# Mutating a nanobody against a CBM21 domain

The target is the CBM21 domain of rabbit protein phosphatase 1 regulatory subunit 3A.

Target sequence: QLQVQKAMLESTEYVPGSTSMKGIIRVLNISFEKLVYVRMSLDDWQTHYDILAEYVPNSCDGETDQFSFKISLVPPYQKDGSKVEFCIRYETSVGTFWSNNNGTNYTLV

Starting nanobody, numbered sequentially along the chain: QLQLVESGGGLVQAGGSMRLSCAASRNIINYVMGWHRQAPGKQRELVAKIDGTSTFYADSVKGRFTISRDNTKNTVYLQMNSLKVEDTAVYYCAALSYDLRETYWGQGTQVTVSS

A model of the two together, with the target as the first chain:
């Protein structure tokens, strides 16, 4: 998945004592400059929001870097069953790449 | 405002070694530092980058080039060994801020590898 989509969701974690979720995205080092966004929807993609992920300093393993994001799940986001779908947009100097869960969106529960 | 000045380029015979330096006008501890190169008629390519102790190298230079940094001197180095004619290029130092909003480039230093 990483070699094909150039980015992947590595982990997610519910932040203790809050309604926030944190995630780690791993990307291939195919350019120096990188922008990583999480595109999410709460309404079956009738609308969407883009969240800029932040570079994790000193995360390079020689082939990949990590980026982190945080989603705050306030009451409007949690109505109607609390399903959050997202995909990853990875912008580089050589192109823009989209990452999903093997053809479907990532889901937060 | 970060300024970067490369030095150490010049003429070297194939098989030789050369060390490039990149002096920064201020502290580089919160930057990803990198070296790019551009040969005549070609696009600029990433050669190596360093963030803290983490490094990346392009396949074409792995095992021959080493990037390093000295934060106390605000300086980044590129040690180039076993040089080949195809390494001939203008080499540029680059700095990328951790928030990814700012990229700074040096003016470049010419490296010419003769056979």
């Amino acid at each position: 998945q990483l070699q094909v989509q150039k980015a992947m969701l590595e982990s997610t974690e519910y932040v203790p004592g809050s309604t926030s979720m944190k995630g780690i995205i791993r990307v291939l080092n195919i350019s120096f400059e990188k922008l990583v966004y999480v595109r999410m929807s709460l309404d079956d993609w009738q609308t969407h929001y883009d969240i800029l992920a932040e570079y994790v300093p000193n995360s390079c393993d020689g082939e990949t870097d990590q980026f982190s994001f945080k989603i705050s799940l306030v009451p409007p986001y949690q109505k109607d069953g609390s399903k959050v779908e997202f995909c990853i947009r990875y912008e580089t100097s050589v192109g823009t790449f989209w990452s999903n869960n093997n053809g479907t969106n990532y889901t937060l529960v | 405002q970060l300024q970067l000045v490369e030095s150490g380029g010049g003429l070297v015979q194939a098989g030789g070694s050369m060390r490039l330096s990149c002096a920064a006008s201020r502290n580089i501890i919160n930057y990803v530092m990198g070296w790019h190169r551009q040969a005549p008629g070609k696009q600029r390519e990433l050669v190596a980058k360093i963030d803290g102790t983490s490094t990346f190298y392009a396949d074409s230079v792995k095992g021959r080039f080493t990037i390093s940094r000295d934060n106390t001197k605000n300086t980044v180095y590129l040690q180039m060994n076993s040089l080949k004619v195809e390494d001939t290029a203008v080499y540029y130092c680059a700095a990328l801020s951790y928030d990814l909003r700012e990229t700074y480039w040096g003016q470049g230093t010419q490296v010419t590898v003769s056979s």

Every structure and outcome here comes from a computational prediction, and none has been confirmed by experiment.

1. What do the binder mutations T53G, L96A, D99S and T103S do together? Result: The variant ranks far lower than the start, which remains the working design. In the binder's CDR3 loop, L96 rests against target F32 and E33, while T103 hydrogen-bonds to that same glutamate. Alanine may leave the target's phenyl ring poorly covered, but there is no reliable complex to inspect.

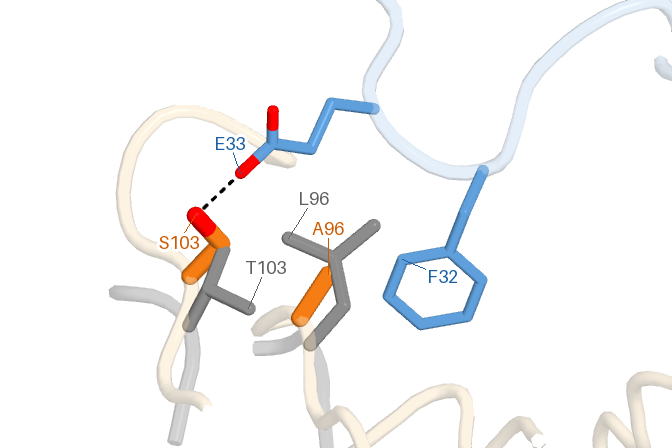
T103S and L96A beside target F32 and E33, with old side chains in gray, new ones in orange and target residues in blue. Throughout, dashed lines are the polar contacts of just the one model drawn; the text follows the consensus of the predictions, so the two can differ.

2. How does the binder fare with D51Y, S54L, F56Y and L96N? Result: It is predicted to bind far worse, and its placement becomes uncertain. In CDR2, D51 and S54 hydrogen-bond to the target loop carrying Y55, N58 and C60. Bulkier side chains could disrupt those bonds, while polar N96 is probably a poor partner for target F32.

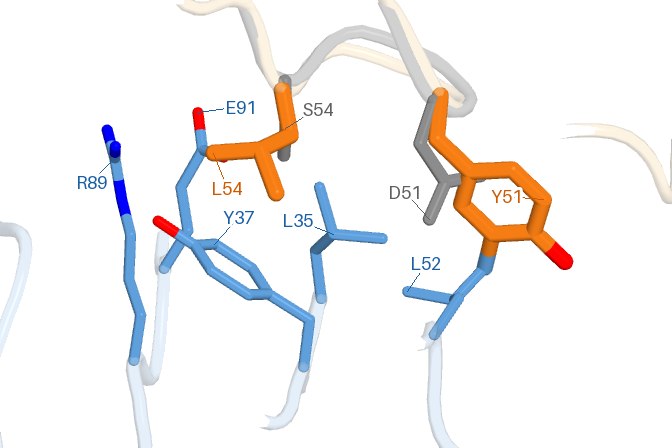
S54L and D51Y, with the old binder overlaid on the new pose, near target L35, Y37, L52, R89 and E91.

3. What about G52S, T53G, F56Y and L96I? Result: This set is expected to reduce affinity sharply. Binder F56 lies against target N29, where an added hydroxyl might not fit, and positions 52 and 53 skirt target N58. Without a dependable pose, the cause stays open.

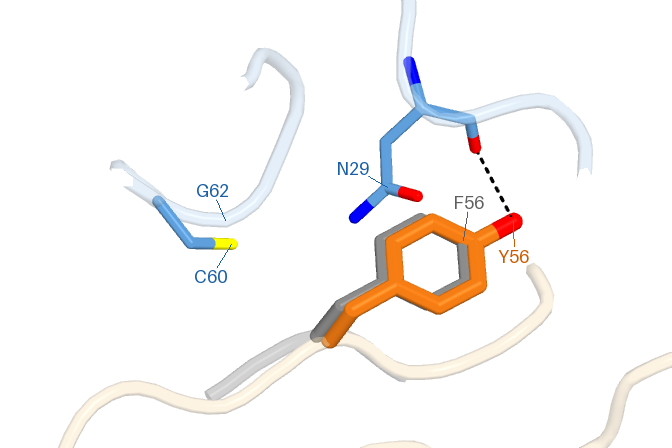
F56Y with target N29, C60 and G62.

4. What happens when G34W joins K49R? Result: The pair comes out far behind in the prediction, with no convincing placement. Binder K49 hydrogen-bonds to target N29, lies along target F32 and forms a salt bridge with target D65. Arginine keeps the charge but may not match that geometry, and tryptophan at binder position 34 could crowd target F32.

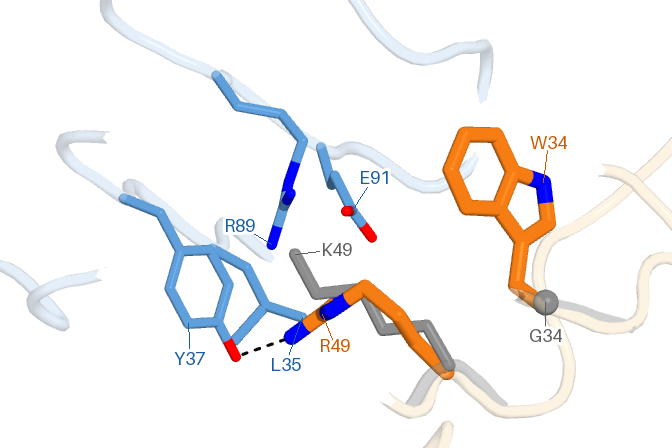
K49R and G34W, with the old binder overlaid on the new pose, near target L35, Y37, R89 and E91.

5. Do L96I and T103S make a difference on their own? Result: The variant ranks about the same and is not kept. I96 still meets target F32 and E33, and S103 retains the hydrogen bond to target E33. Some contacts shift elsewhere, but a similarly sized hydrocarbon and a smaller hydroxyl side chain appear to be adequate substitutes.

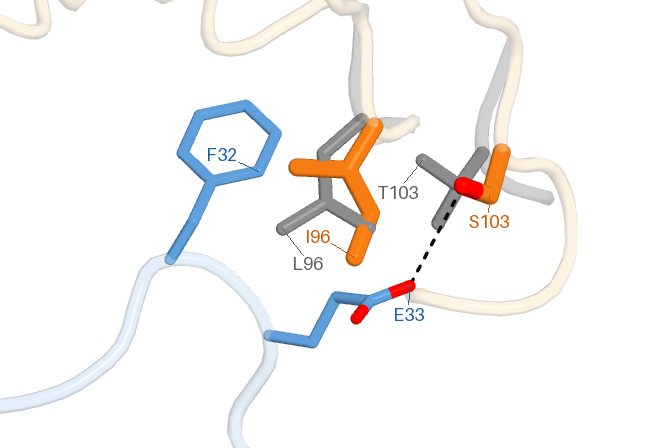
L96I and T103S next to target F32 and E33.

6. Where do V32I, S54K and T103S leave the binder? Result: It is predicted to bind better and becomes the working design. I32 meets target F32 and Y55 as valine did, and S103 keeps the bond to target E33. K54 gives up serine's hydrogen bonds and rests against target N58 and C60, while binder D51 also gains packing against target N58. Fuller packing may outweigh the lost bonds, though no single mutation can take the credit.

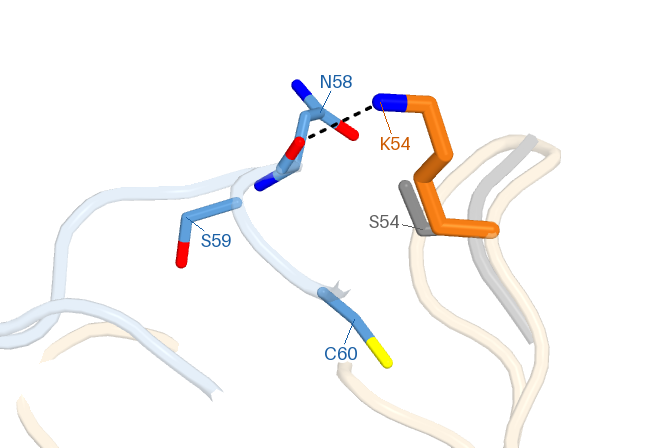
S54K alongside target N58, S59 and C60.

7. What follows from adding T53G, L96I and D99T? Result: The combination is predicted to impair binding and is dropped. Positions 53 and 99 have no lasting target contact before or after, and I96 keeps leucine's partners. Elsewhere, binder D51 and K54 lose their packing against target N58, and binder Y98 leaves target P57 for target F32, K34 and F67. That indirect rearrangement may account for the cost.

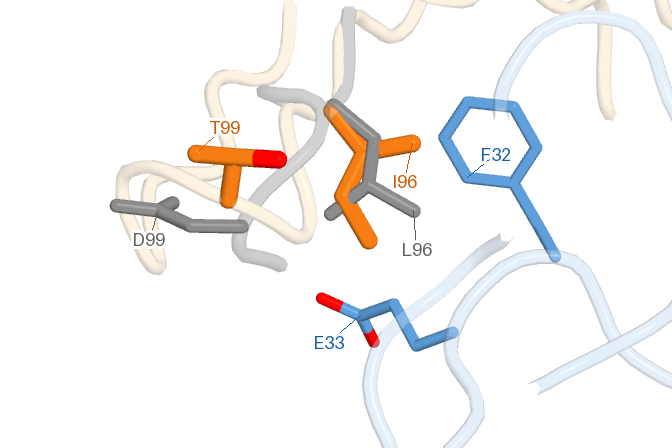
L96I and D99T, with target F32 and E33.

8. How do Y31M, T53G, L96I and E102K compare? Result: Predicted binding is essentially unchanged, so the working design stays. Of these positions, only 96 consistently touches the target, and it keeps the same partners. Even the charge reversal at 102 seems tolerated, perhaps because neither side chain engages the target.

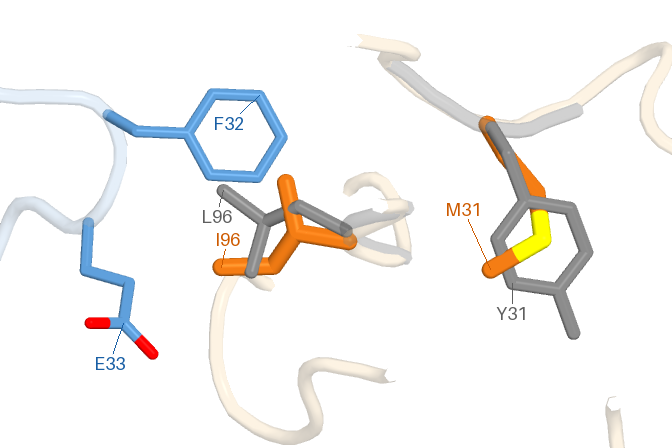
L96I and Y31M, with target F32 and E33.

9. What is the effect of K49R, K54T, A94M and L96W? Result: The variant ranks far lower and cannot be placed reliably. Binder K49, A94 and L96 all sit against target F32, so enlarging them together plausibly overfills the space around the ring. The part played by K54T cannot be separated out.

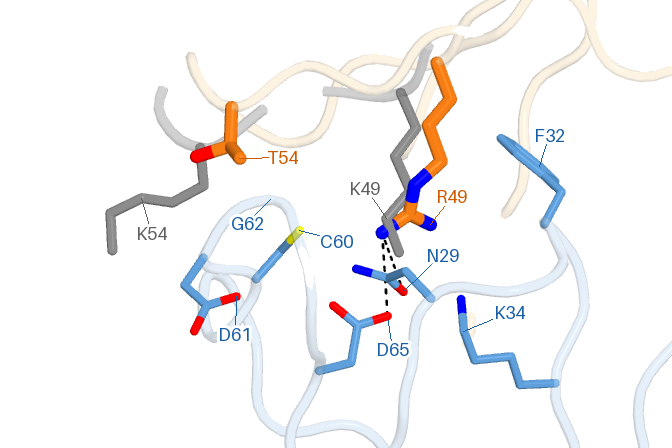
K49R and K54T among target residues including N29, F32, K34, C60 and D65.

10. How does the binder respond to D51S and G52T? Result: It is predicted to bind much worse, with no trustworthy pose. D51 hydrogen-bonds to target Y55 and the backbone of target N58. Serine may be too short to do the same, and threonine could restrict a loop shape that glycine allows.

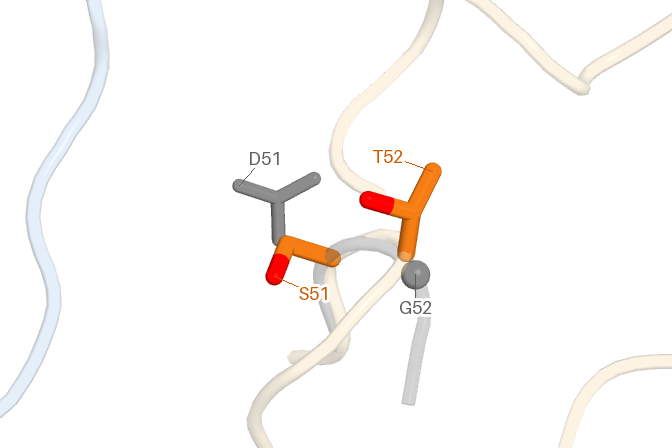
D51S and G52T, with the old binder overlaid on the new pose.

11. What do F56R, A95F and S103N bring? Result: They are expected to reduce affinity greatly, and the complex is poorly defined. The binder loses the aromatic ring against target N29 and the hydroxyl bonded to target E33, while gaining bulk near target F32. Any of these could contribute.

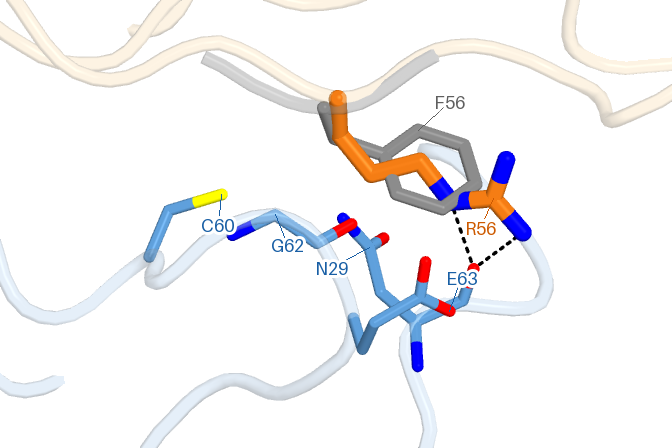
F56R near target N29, C60, G62 and E63.

12. And K49T with F56T and A95V? Result: This variant comes out far behind in the prediction, its position unresolved. Threonine lacks both the reach and the charge that let binder K49 pair with target D65, and it offers target N29 less surface than binder F56 does. Both losses are plausible causes, although A95V may matter too.

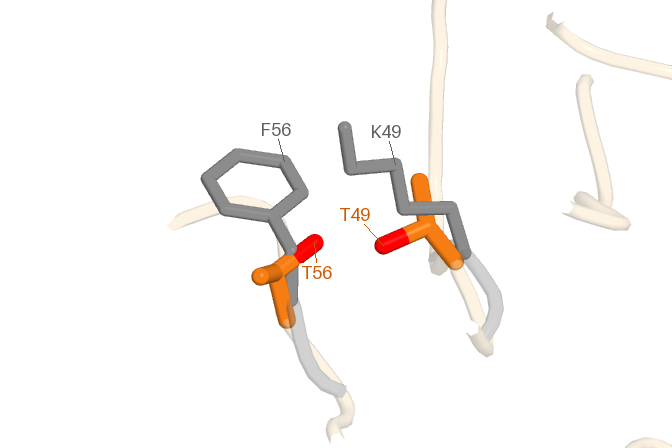
K49T and F56T, with the old binder overlaid on the new pose.

13. What comes of G52S, L96I and S103A? Result: The variant is roughly level in the prediction and is not carried forward. Alanine drops the hydrogen bond to target E33, and the salt bridge between binder K62 and target E63 disappears. Meanwhile, binder S52, T53 and K54 gain hydrogen bonds to target N58, so gains and losses may cancel.

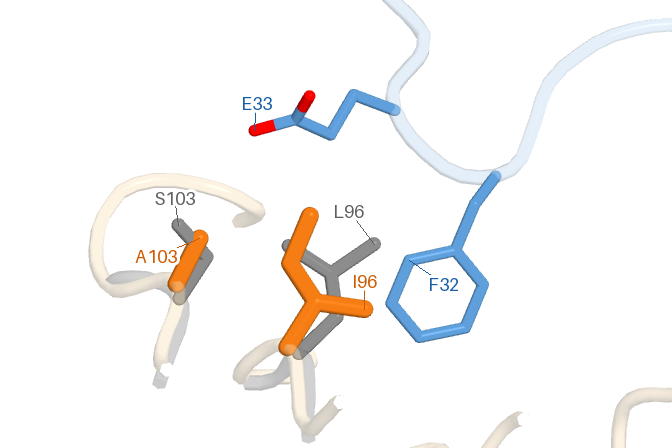
L96I and S103A beside target F32 and E33.

14. What if N30K accompanies T53G, L96I and D99T? Result: The set is predicted to improve binding and enters the working design. I96 keeps leucine's partners, T99 grazes target K34, and binder L100 gains packing and a backbone-to-backbone hydrogen bond with that lysine, although binder I32 loses contact with target F32. Only N30K separates this from variant 7, so it makes the difference in this background. Position 30 has no stable target contact before or after, which suggests an indirect effect.

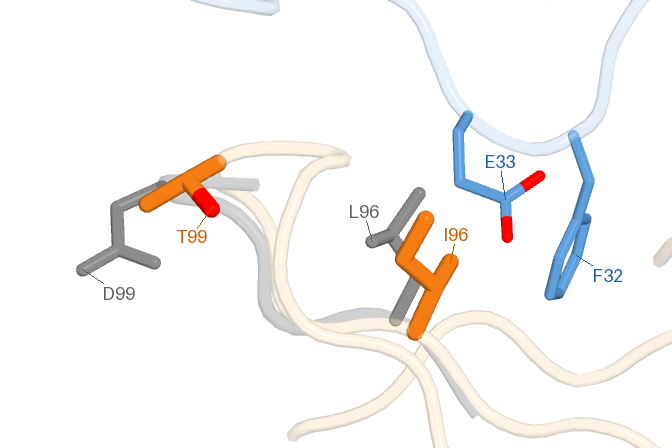
L96I and D99T shown with target F32 and E33.

15. Do I29D and Y31M in CDR1 matter? Result: The variant ranks slightly higher, and both mutations are kept. Neither position holds a contact with the target before or after, so the contacts do not explain this small gain.

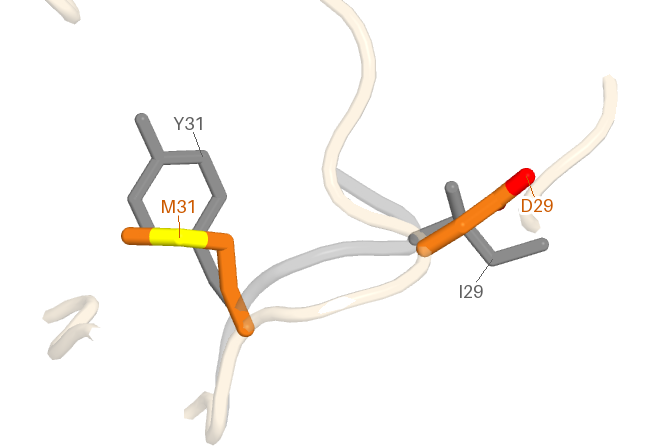
I29D and Y31M on the binder.

16. How does D51S fare alongside I96Q? Result: The pair is predicted to impair binding severely, leaving no credible pose. Serine removes the carboxylate that bonds to target Y55 and N58, while glutamine puts a polar amide where a hydrocarbon met target F32. This echoes variants 2 and 10 without isolating either mutation.

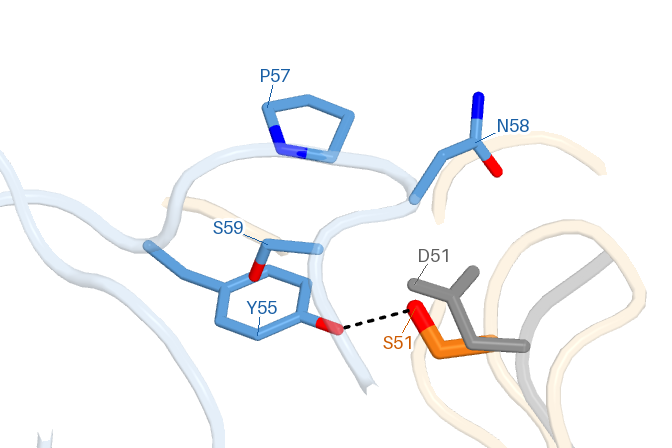
D51S with target Y55, P57, N58 and S59.

17. What happens with I32Y, G34I, D51N and L100D? Result: Predicted binding is about the same, and the working design is retained. The binder sits differently, however, with Y32 and I34 against target L35. N51 loses aspartate's contacts, and D100 only brushes target Y55, whereas leucine packed against target K34, Y55 and F67. The tie therefore says little about whether the original pose tolerates these mutations.

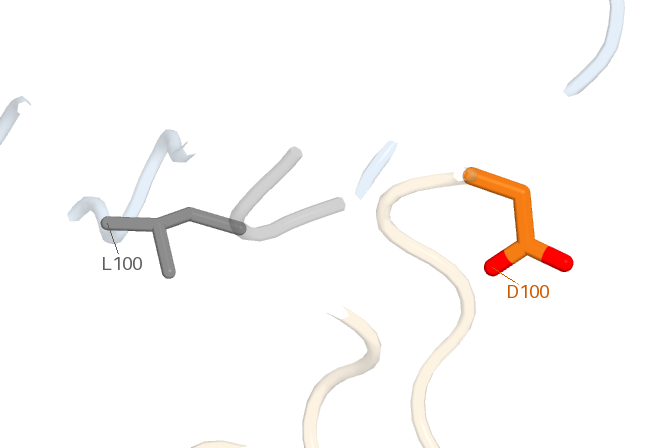
L100D, with the old binder overlaid on the new pose.

18. What do the smaller side chains of K54S, I96A and S103G do? Result: The variant ranks far lower, with no dependable placement. Serine at 54 was compatible with the starting pose, so the likelier causes are reduced packing against target F32 and the loss of the hydroxyl that bonds to target E33.

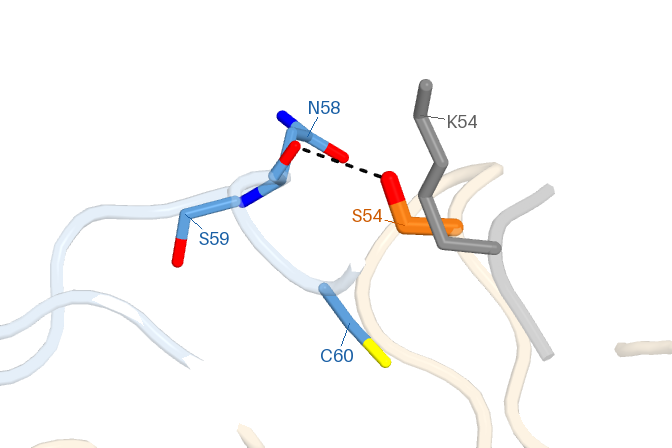
K54S beside target N58, S59 and C60.

The best design overall is variant 15, which has a confidently modelled interface and is predicted to bind far better than the start. It carries I29D, N30K, Y31M, V32I, T53G, S54K, L96I, D99T and T103S.

Final sequence: QLQLVESGGGLVQAGGSMRLSCAASRNIDKMIMGWHRQAPGKQRELVAKIDGGKTFYADSVKGRFTISRDNTKNTVYLQMNSLKVEDTAVYYCAAISYTLRESYWGQGTQVTVSS

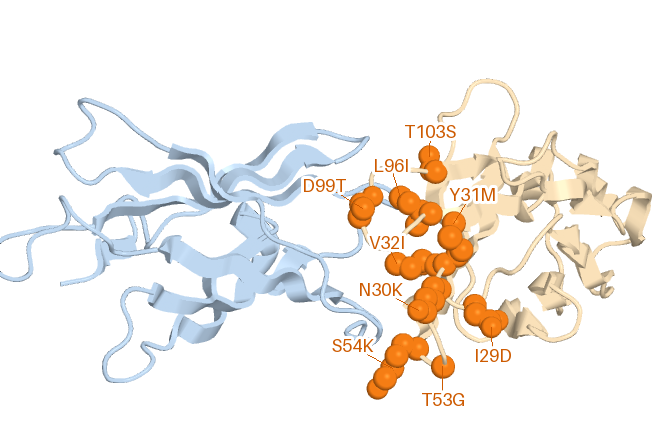
The final complex, with the target in pale blue, the binder in pale orange and side chains that differ from the start as orange spheres.

The predictions favor a close fit around target F32, supplied by binder H36, L46, K49, A94 and I96. Position 96 suits leucine or isoleucine. Position 49 appears to need lysine, which also reaches target N29 and D65, with binder F56 adding an aromatic face against target N29.

Along the target loop from Y55 to C60, they favor aspartate at binder position 51 for hydrogen bonding, supported by packing from binder I32, K54 and Y98. Hydrophobic binder L100 covers target K34, Y55 and F67. A small hydroxyl side chain at 103 suits target E33, although that bond seems dispensable when others compensate. Lysine at binder position 30 is also favored, despite lacking a steady contact.

The changes to avoid are added bulk around target F32, tiny or polar residues at binder position 96, and replacements for binder K49, D51 or F56 if this pose is to be kept. Each of these cautions is inferred from variants carrying several mutations at once.